Interviewer: The target is the cyclic-phosphate processing Receiver domain-containing protein from bacteria.

Target sequence: MKLWLDDVRPAPPGWVQARTIEEAQRWLVTGEVEEASLDHDLGVEQPDGRALVRWMAQTGHWPKHRPVVHSMNPVGRMYMEGVIERYFGKRPEDA

Starting nanobody, numbered sequentially: QVQLQESGGGLVQPGGSLRLSCAASGTTFSDYPLGWYRQAPGKERELVASIITEESTYYAESVEGRFTISRDNVKNTLYLQMNSLKPEDTAMYYCRDFETGSWGQGTQVTVSS

Modelled complex:
């Protein structure tokens, strides 16, 4: 499935909408998310998209393909893309 | 400890309808996703539909508009309403609880004229 994380902009046709980090996490734990497109700004009452990419890196619950960031927030985009570049496809730190 | 039991499969003509049920025992369904998969002979098991809430559902492109997933947390049951059935829908259908990773035993759906 294709996952669209955005609290305002509607998902494109054929994509499943998530409006919160928690909802996106619930889809990602299925292991069935192939593509994800992520916003940074998700409203003032919840964590932004940085929390989701950190959670993916910490848990290993990545989309099958490298996620993309569709945010217009340049600082948030840069942070999220950096985490993705550094950690996507890698196991959480092995203990 | 968790057991999932599918039912409602059978033999039906093209264009017919079936309603699959999946009952859980040993635990109750949580807020985690539930799903229906299918596997035709010689093919890989594929996700057909999944549900978190009534407003958060997914359908494979091949079944969208014909199948409807639903859940009843009071009855602890997952459903798949299958309408306008086609021969290519012939498969063993499996229920999955994504919280526990549990699978059901499967129920056979055969669509043949």
């Amino acid at each position: 499935m294709k996952l669209w994380l955005d609290d305002v902009r509607p998902a494109p046709p054929g994509w499943v909408q998530a409006r919160t980090i928690e909802e996106a996490q619930r889809w990602l734990v299925t292991g069935e998310v192939e593509e994800a497109s992520l916003d940074h700004d998700l409203g003032v009452e919840q964590p932004d998209g940085r929390a989701l990419v950190r959670w993916m890196a910490q848990t290993g619950h990545w989309p099958k393909h490298r996620p993309v960031v569709h945010s217009m927030n340049p600082v948030g985009r840069m942070y999220m893309e950096g985490v993705i570049e550094r950690y996507f496809g890698k196991r959480p730190e092995d203990a | 400890q968790v057991q999932l039991q599918e039912s409602g499969g059978g033999l039906v003509q093209p264009g017919g309808s079936l309603r699959l049920s999946c009952a859980a025992s040993g635990t109750t369904f949580s807020d985690y996703p539930l799903g229906w998969y299918r596997q035709a002979p010689g093919k890989e098991r594929e996700l057909v539909a999944s549900i978190i809430t009534e407003e958060s559902t997914y359908y494979a492109e091949s079944v969208e508009g014909r199948f409807t997933i639903s859940r009843d947390n009071v009855k602890n049951t997952l459903y798949l309403q299958m309408n306008s059935l086609k021969p290519e829908d012939t498969a063993m259908y499996y229920c999955r609880d994504f919280e526990t990773g549990s699978w059901g035993q499967g129920t056979q759906v055969t669509v043949s004229s």

Designer: Every structure and effect here is computed by comparing predicted interfaces, and none is measured.

Interviewer: What does S50Q/Y58H do in the nanobody's CDR2 loop?

Designer: The predicted effect is negative. Originally S50 grazes target W27, while Y58 lies against target M1, V16 and W27, a hydrophobic patch suited to a ring. The mutant has no reliable pose, so neither edit can be singled out.

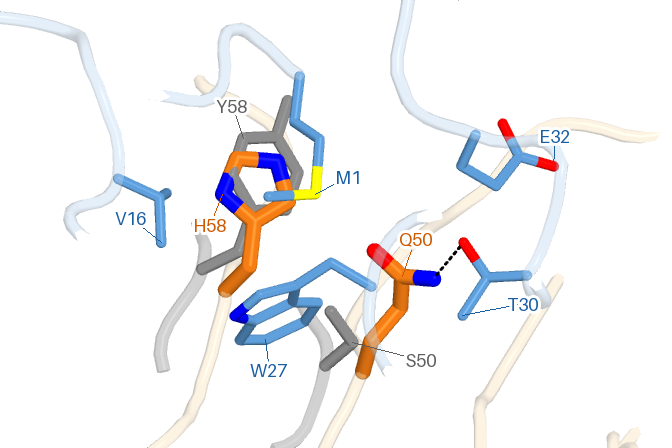
Y58H and S50Q are shown near target M1, V16, W27, T30 and E32, with old side chains gray, new ones orange and target residues blue. These views use one predicted model apiece and draw its polar contacts as dashes; some don't hold up in repeat predictions, and the text doesn't count them.

Interviewer: And I52F/Y58S/R96I?

Designer: It comes out behind in the prediction, with no dependable pose. I52 in CDR2 normally rests on target R26 and W27, and R96 in CDR3 brushes target T30. Phenylalanine may crowd the first site, while serine probably leaves Y58's patch uncovered.

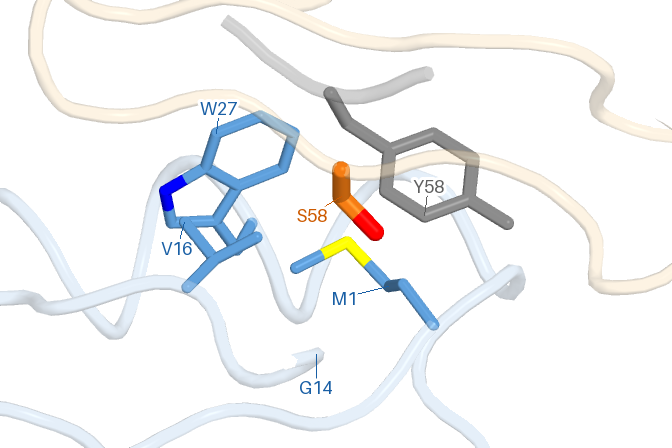
Y58S is shown with target M1, G14, V16 and W27.

Interviewer: How about D31T/T53P/F98Y, one edit in each CDR?

Designer: Predicted affinity rises, and this becomes the baseline. D31 only skims target R26, but T31 makes a backbone hydrogen bond to it. P53 packs against the same arginine, where T53 has no steady contact, and Y98 keeps phenylalanine's contact with target T30.

Elsewhere, binder P33 gains target V29, and E54 settles against target E23, though near the like-charged E22. Binder S56 loses its hydrogen bond to E23. A closer fit around R26 may explain the gain, but the edits share the credit.

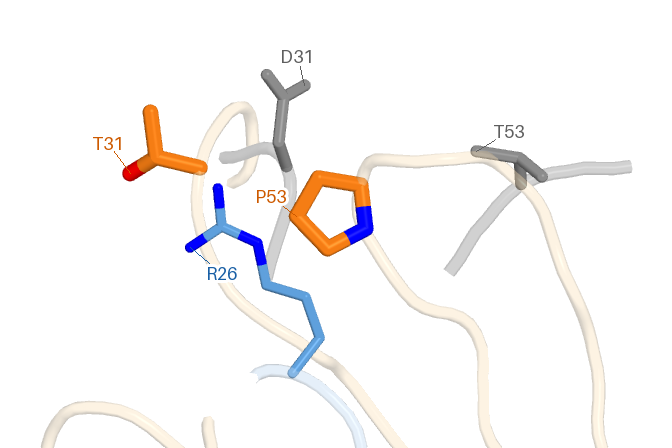
D31T and T53P are shown beside target R26.

Interviewer: What happens with F29I/P53D/E54S?

Designer: Predicted affinity falls, and the pose becomes uncertain. F29 in CDR1 has no regular target contact, but the CDR2 edits remove P53's packing on target R26 and E54's salt bridge to it. Aspartate at 53 could also be repelled by target E22 and E23.

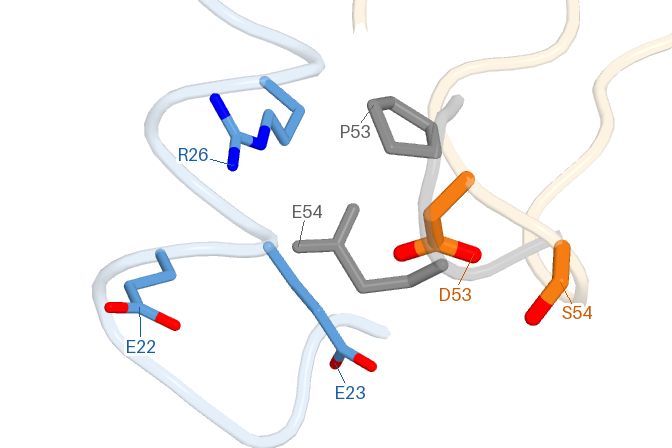
E54S and P53D are overlaid on the earlier pose with target E22, E23 and R26.

Interviewer: What about P33E/E54D/Y98H?

Designer: The predicted effect is strongly negative, with no trustworthy pose. P33 in CDR1 sits against target R26, V29 and T30, where a charged glutamate may be hard to bury. Aspartate shortens position 54's reach toward R26, and histidine offers T30 a smaller ring.

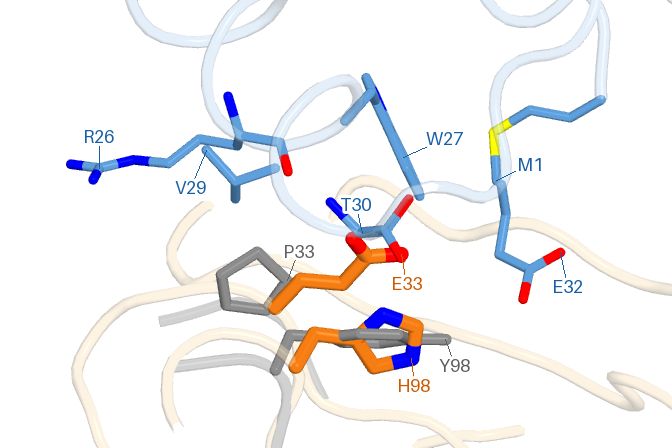
P33E and Y98H are overlaid on the earlier pose with target M1, R26, W27, V29, T30 and E32.

Interviewer: And S50M/S56I/Y58H, all in CDR2?

Designer: That mutant comes out far behind in the prediction. Both serines lightly touch target W27, and Y58 covers it. Bulkier hydrophobic side chains might crowd that tryptophan, though no clear pose emerges to show it.

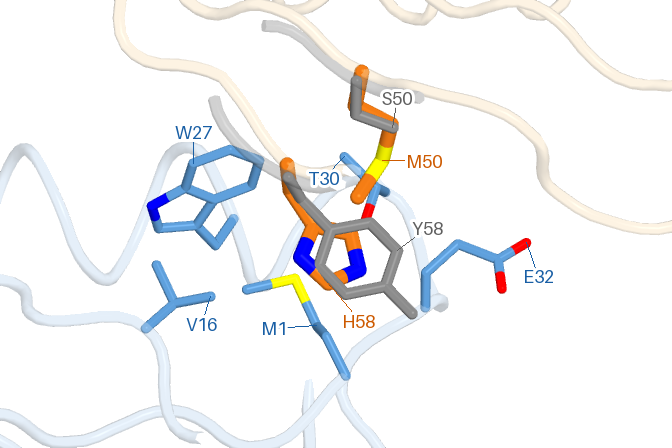
Y58H and S50M are shown with target M1, V16, W27, T30 and E32.

Interviewer: How does E54N/S56G/Y58F/Y98L fare?

Designer: Predicted affinity is much lower, and the placement is unresolved. Asparagine cannot keep the salt bridge to target R26, and leucine removes the ring on target T30. The other edits trim side chains beside target W27. Any of these could contribute.

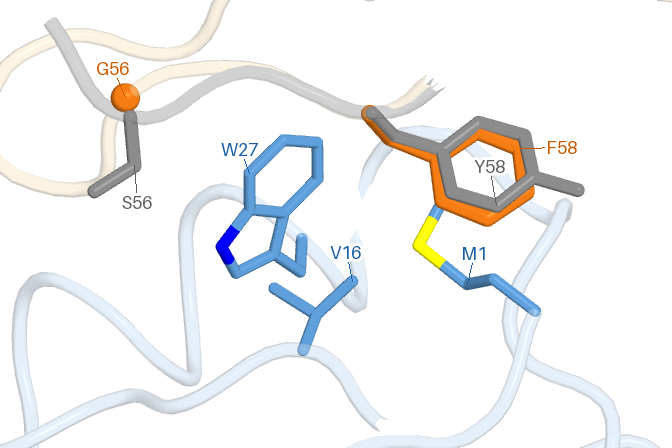
Y58F and S56G are overlaid on the earlier pose with target M1, V16 and W27.

Interviewer: What about S56M/Y98R?

Designer: Predicted affinity falls sharply, without a credible pose. Methionine replaces a small residue at the edge of target W27. Arginine trades the ring on target T30 for a flexible, charged chain that may pack less well.

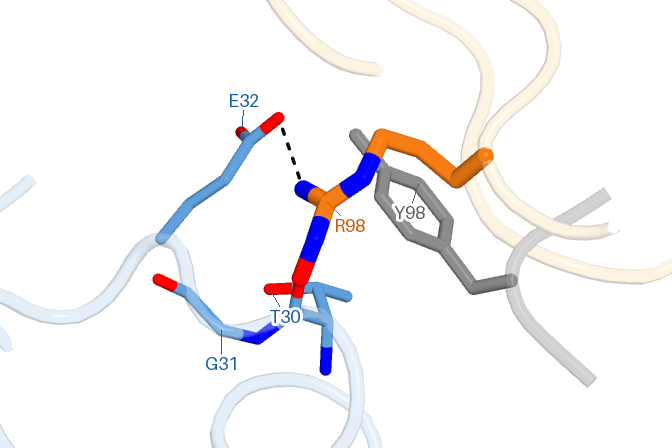
Y98R is shown with target T30, G31 and E32.

Interviewer: And F29I alone?

Designer: The predicted effect is positive, so F29I joins the baseline. Neither residue touches the target steadily, so contacts don't explain it. The result does suggest that the earlier F29I/P53D/E54S mutant suffers from its CDR2 edits.

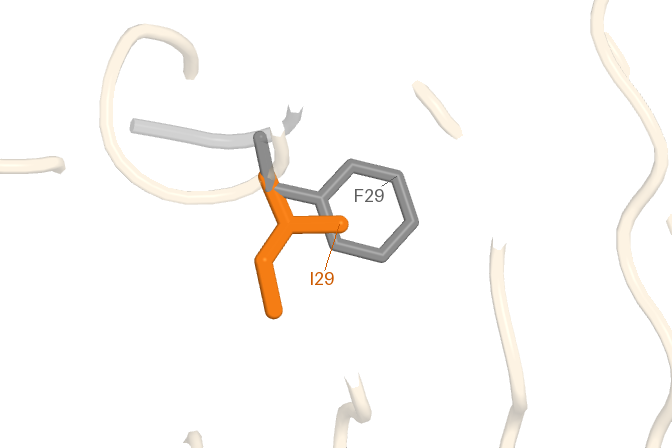
F29I is shown with no target residue close enough to draw.

Interviewer: What does Y32E/S56N/R96Y/Y98F do?

Designer: It lands far behind in the prediction, with no settled pose. Y32 in CDR1 leans on target V29, a poor partner for glutamate. R96 loses its positive charge near target E32, and S56 grows beside target W27. Y98F restores a starting residue that packs on target T30, making it a less likely cause.

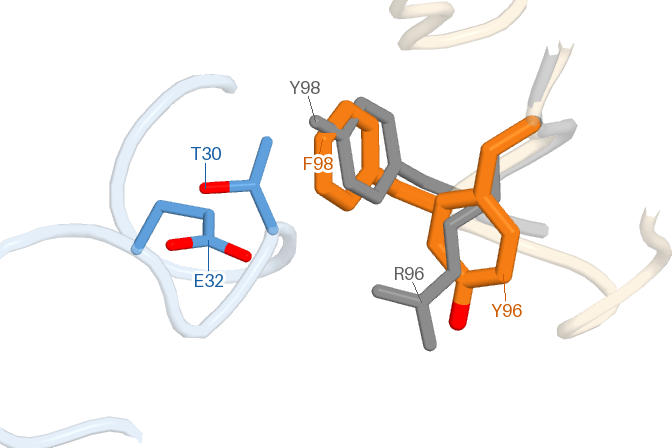
Y98F and R96Y are overlaid on the earlier pose with target T30 and E32.

Interviewer: How about S50Q/E55G/Y58H/G101K?

Designer: Predicted affinity is higher, and all four edits enter the baseline. S50 contacts just target W27, whereas the longer, polar Q50 also reaches target E32 and hydrogen bonds to T30. H58 covers the same patch as tyrosine. Positions 55 and 101 make no lasting target contact before or after.

S50Q/Y58H loses ground on the starting design, so its value apparently depends on the accompanying edits or those adopted since.

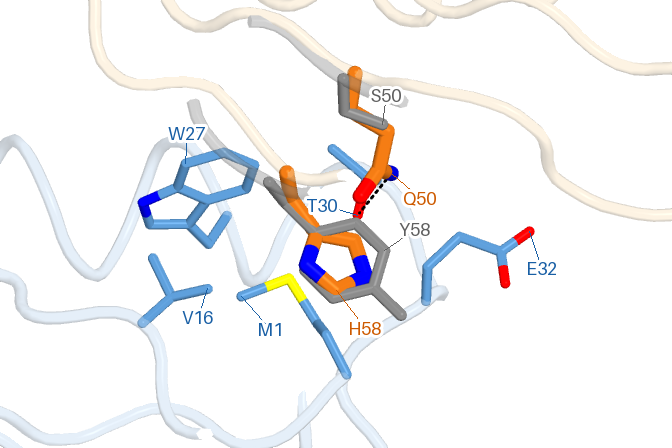
Y58H and S50Q are shown with target M1, V16, W27, T30 and E32.

Interviewer: What if Q50S/P53T/H58Y restores three starting residues?

Designer: The predicted effect is heavily negative. S50 gives up target T30 and E32 and hardly reaches W27, while T53 only grazes target R26. Binder P33 also loses T30, and E54 loses its packing on target E23 and R26. Y58 keeps histidine's contacts, which points toward positions 50 and 53.

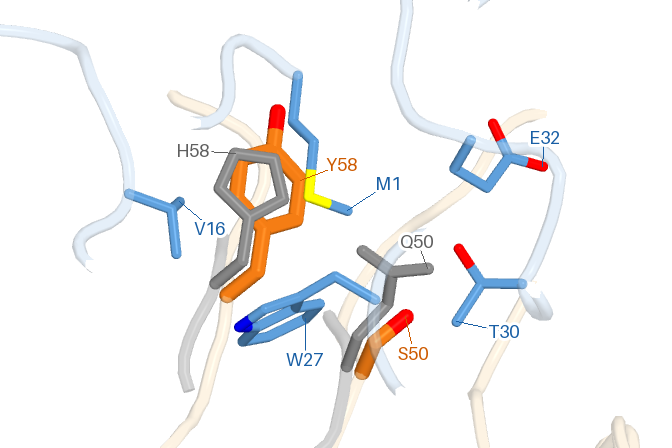
H58Y and Q50S are shown with target M1, V16, W27, T30 and E32.

Interviewer: And I52E/P53L/H58L/Y98K?

Designer: Predicted affinity is far lower, with no reliable pose. I52 lies across target E23, R26 and W27, so glutamate would put a charge beside both an acid and a hydrophobic ring. The other edits remove the proline on R26 and the aromatic rings on W27 and T30.

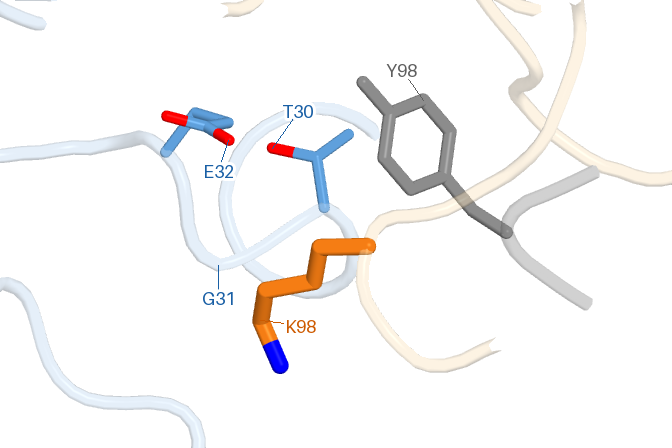
Y98K is overlaid on the earlier pose with target T30, G31 and E32.

Interviewer: What about Y32H/P33F/P53T/S56A?

Designer: It finishes well behind in the prediction, and its pose is uncertain. Phenylalanine may be too large for P33's place among target R26, V29 and T30, and threonine probably loosens the fit on R26. The remaining edits alter contacts with target V29 and W27.

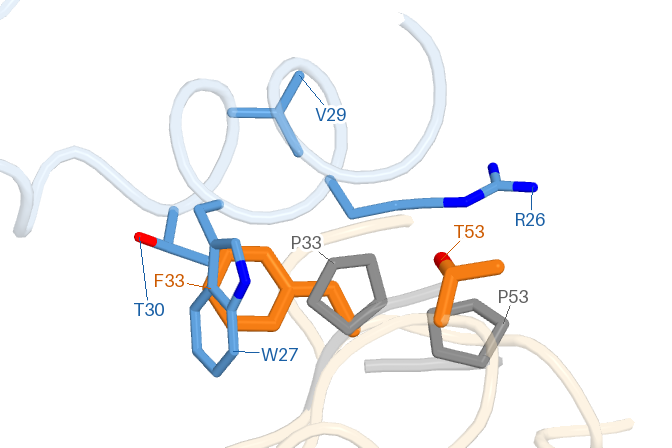
P33F and P53T are overlaid on the earlier pose with target R26, W27, V29 and T30.

Interviewer: How does Q50S/E54S do?

Designer: Predicted affinity falls steeply, and the nanobody shifts. S50 retains target W27 but loses E32 and the hydrogen bond to T30. S54 hydrogen bonds to target E23, which apparently cannot make up for those losses and the missing salt bridge to R26.

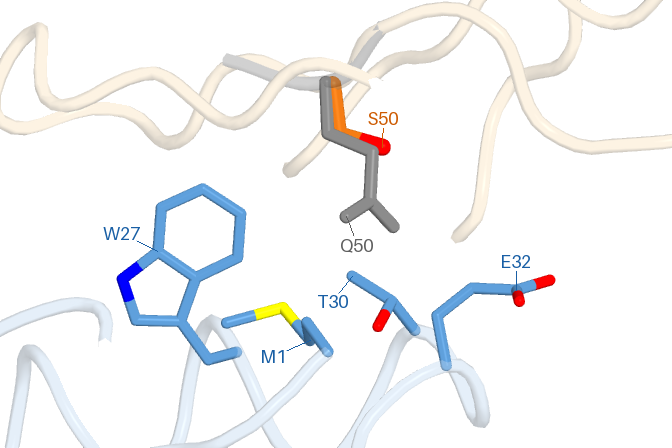
Q50S is shown with target M1, W27, T30 and E32.

Interviewer: And Y32H/E99I?

Designer: It comes out ahead in the prediction and becomes the baseline. H32 gives up tyrosine's contact with target V29, while I99 in CDR3 just reaches that valine, unlike glutamate. Binder P33 loses target T30. These contacts don't explain the gain, though removing an acid near a fairly acidic surface might help.

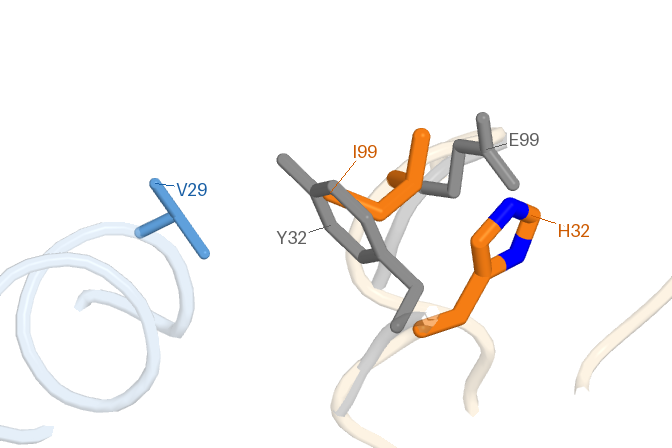
Y32H and E99I are shown beside target V29.

Interviewer: What does Q50R/S56L do?

Designer: The predicted effect is negative, so the baseline stays. R50 forms a salt bridge with target E32, L56 packs on target E23 and W27, and binder P33 and I99 gain packing on T30 and V29, respectively. But Q50's hydrogen bond to T30 disappears, and framework residues Y37 and L47 lose E32, including Y37's hydrogen bond. Arginine may be drawing E32 away from its existing partners.

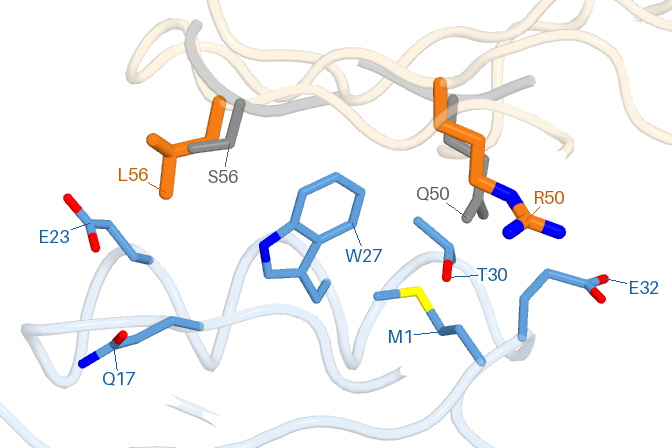
Q50R and S56L are shown with target M1, Q17, E23, W27, T30 and E32.

Interviewer: Which design is best overall?

Designer: The one carrying F29I/D31T/Y32H/S50Q/T53P/E55G/Y58H/F98Y/E99I/G101K. Its predicted affinity is far higher than the start's, with a confidently modelled interface.

Its sequence is: QVQLQESGGGLVQPGGSLRLSCAASGTTISTHPLGWYRQAPGKERELVAQIIPEGSTHYAESVEGRFTISRDNVKNTLYLQMNSLKPEDTAMYYCRDYITKSWGQGTQVTVSS

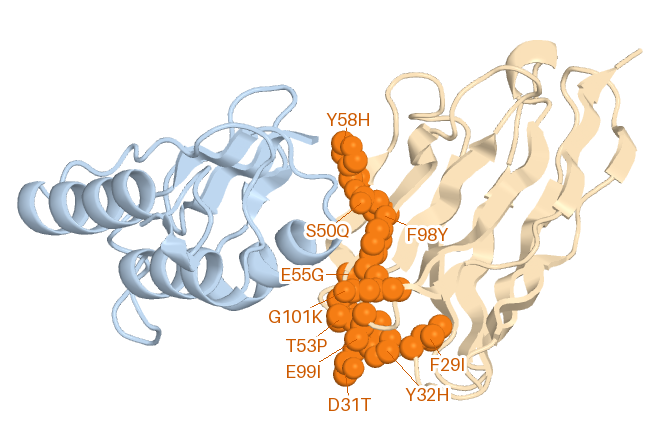
The final complex shows the target in pale blue, the binder in pale orange and the changed side chains as orange spheres.

Interviewer: What does this target want from a binder?

Designer: The predictions favor a close fit along the target helix spanning E23 to T30. Target R26 takes a backbone hydrogen bond from binder T31, packing from hydrophobic I52 and compact P53, and a salt bridge from E54. The target's M1, V16 and W27 patch suits a histidine or tyrosine ring at 58. Target V29 suits a small proline at 33, and T30 an aromatic at 98. In the later designs, neutral glutamine at 50 links W27, T30 and E32, while framework Y37 and L47 hold E32.

They disfavor new charges at 33, 52 or 98, bulk at 56, losing P53 or E54, and gaining a salt bridge at the cost of the framework contacts. Those warnings come from combined edits, so each is an inference.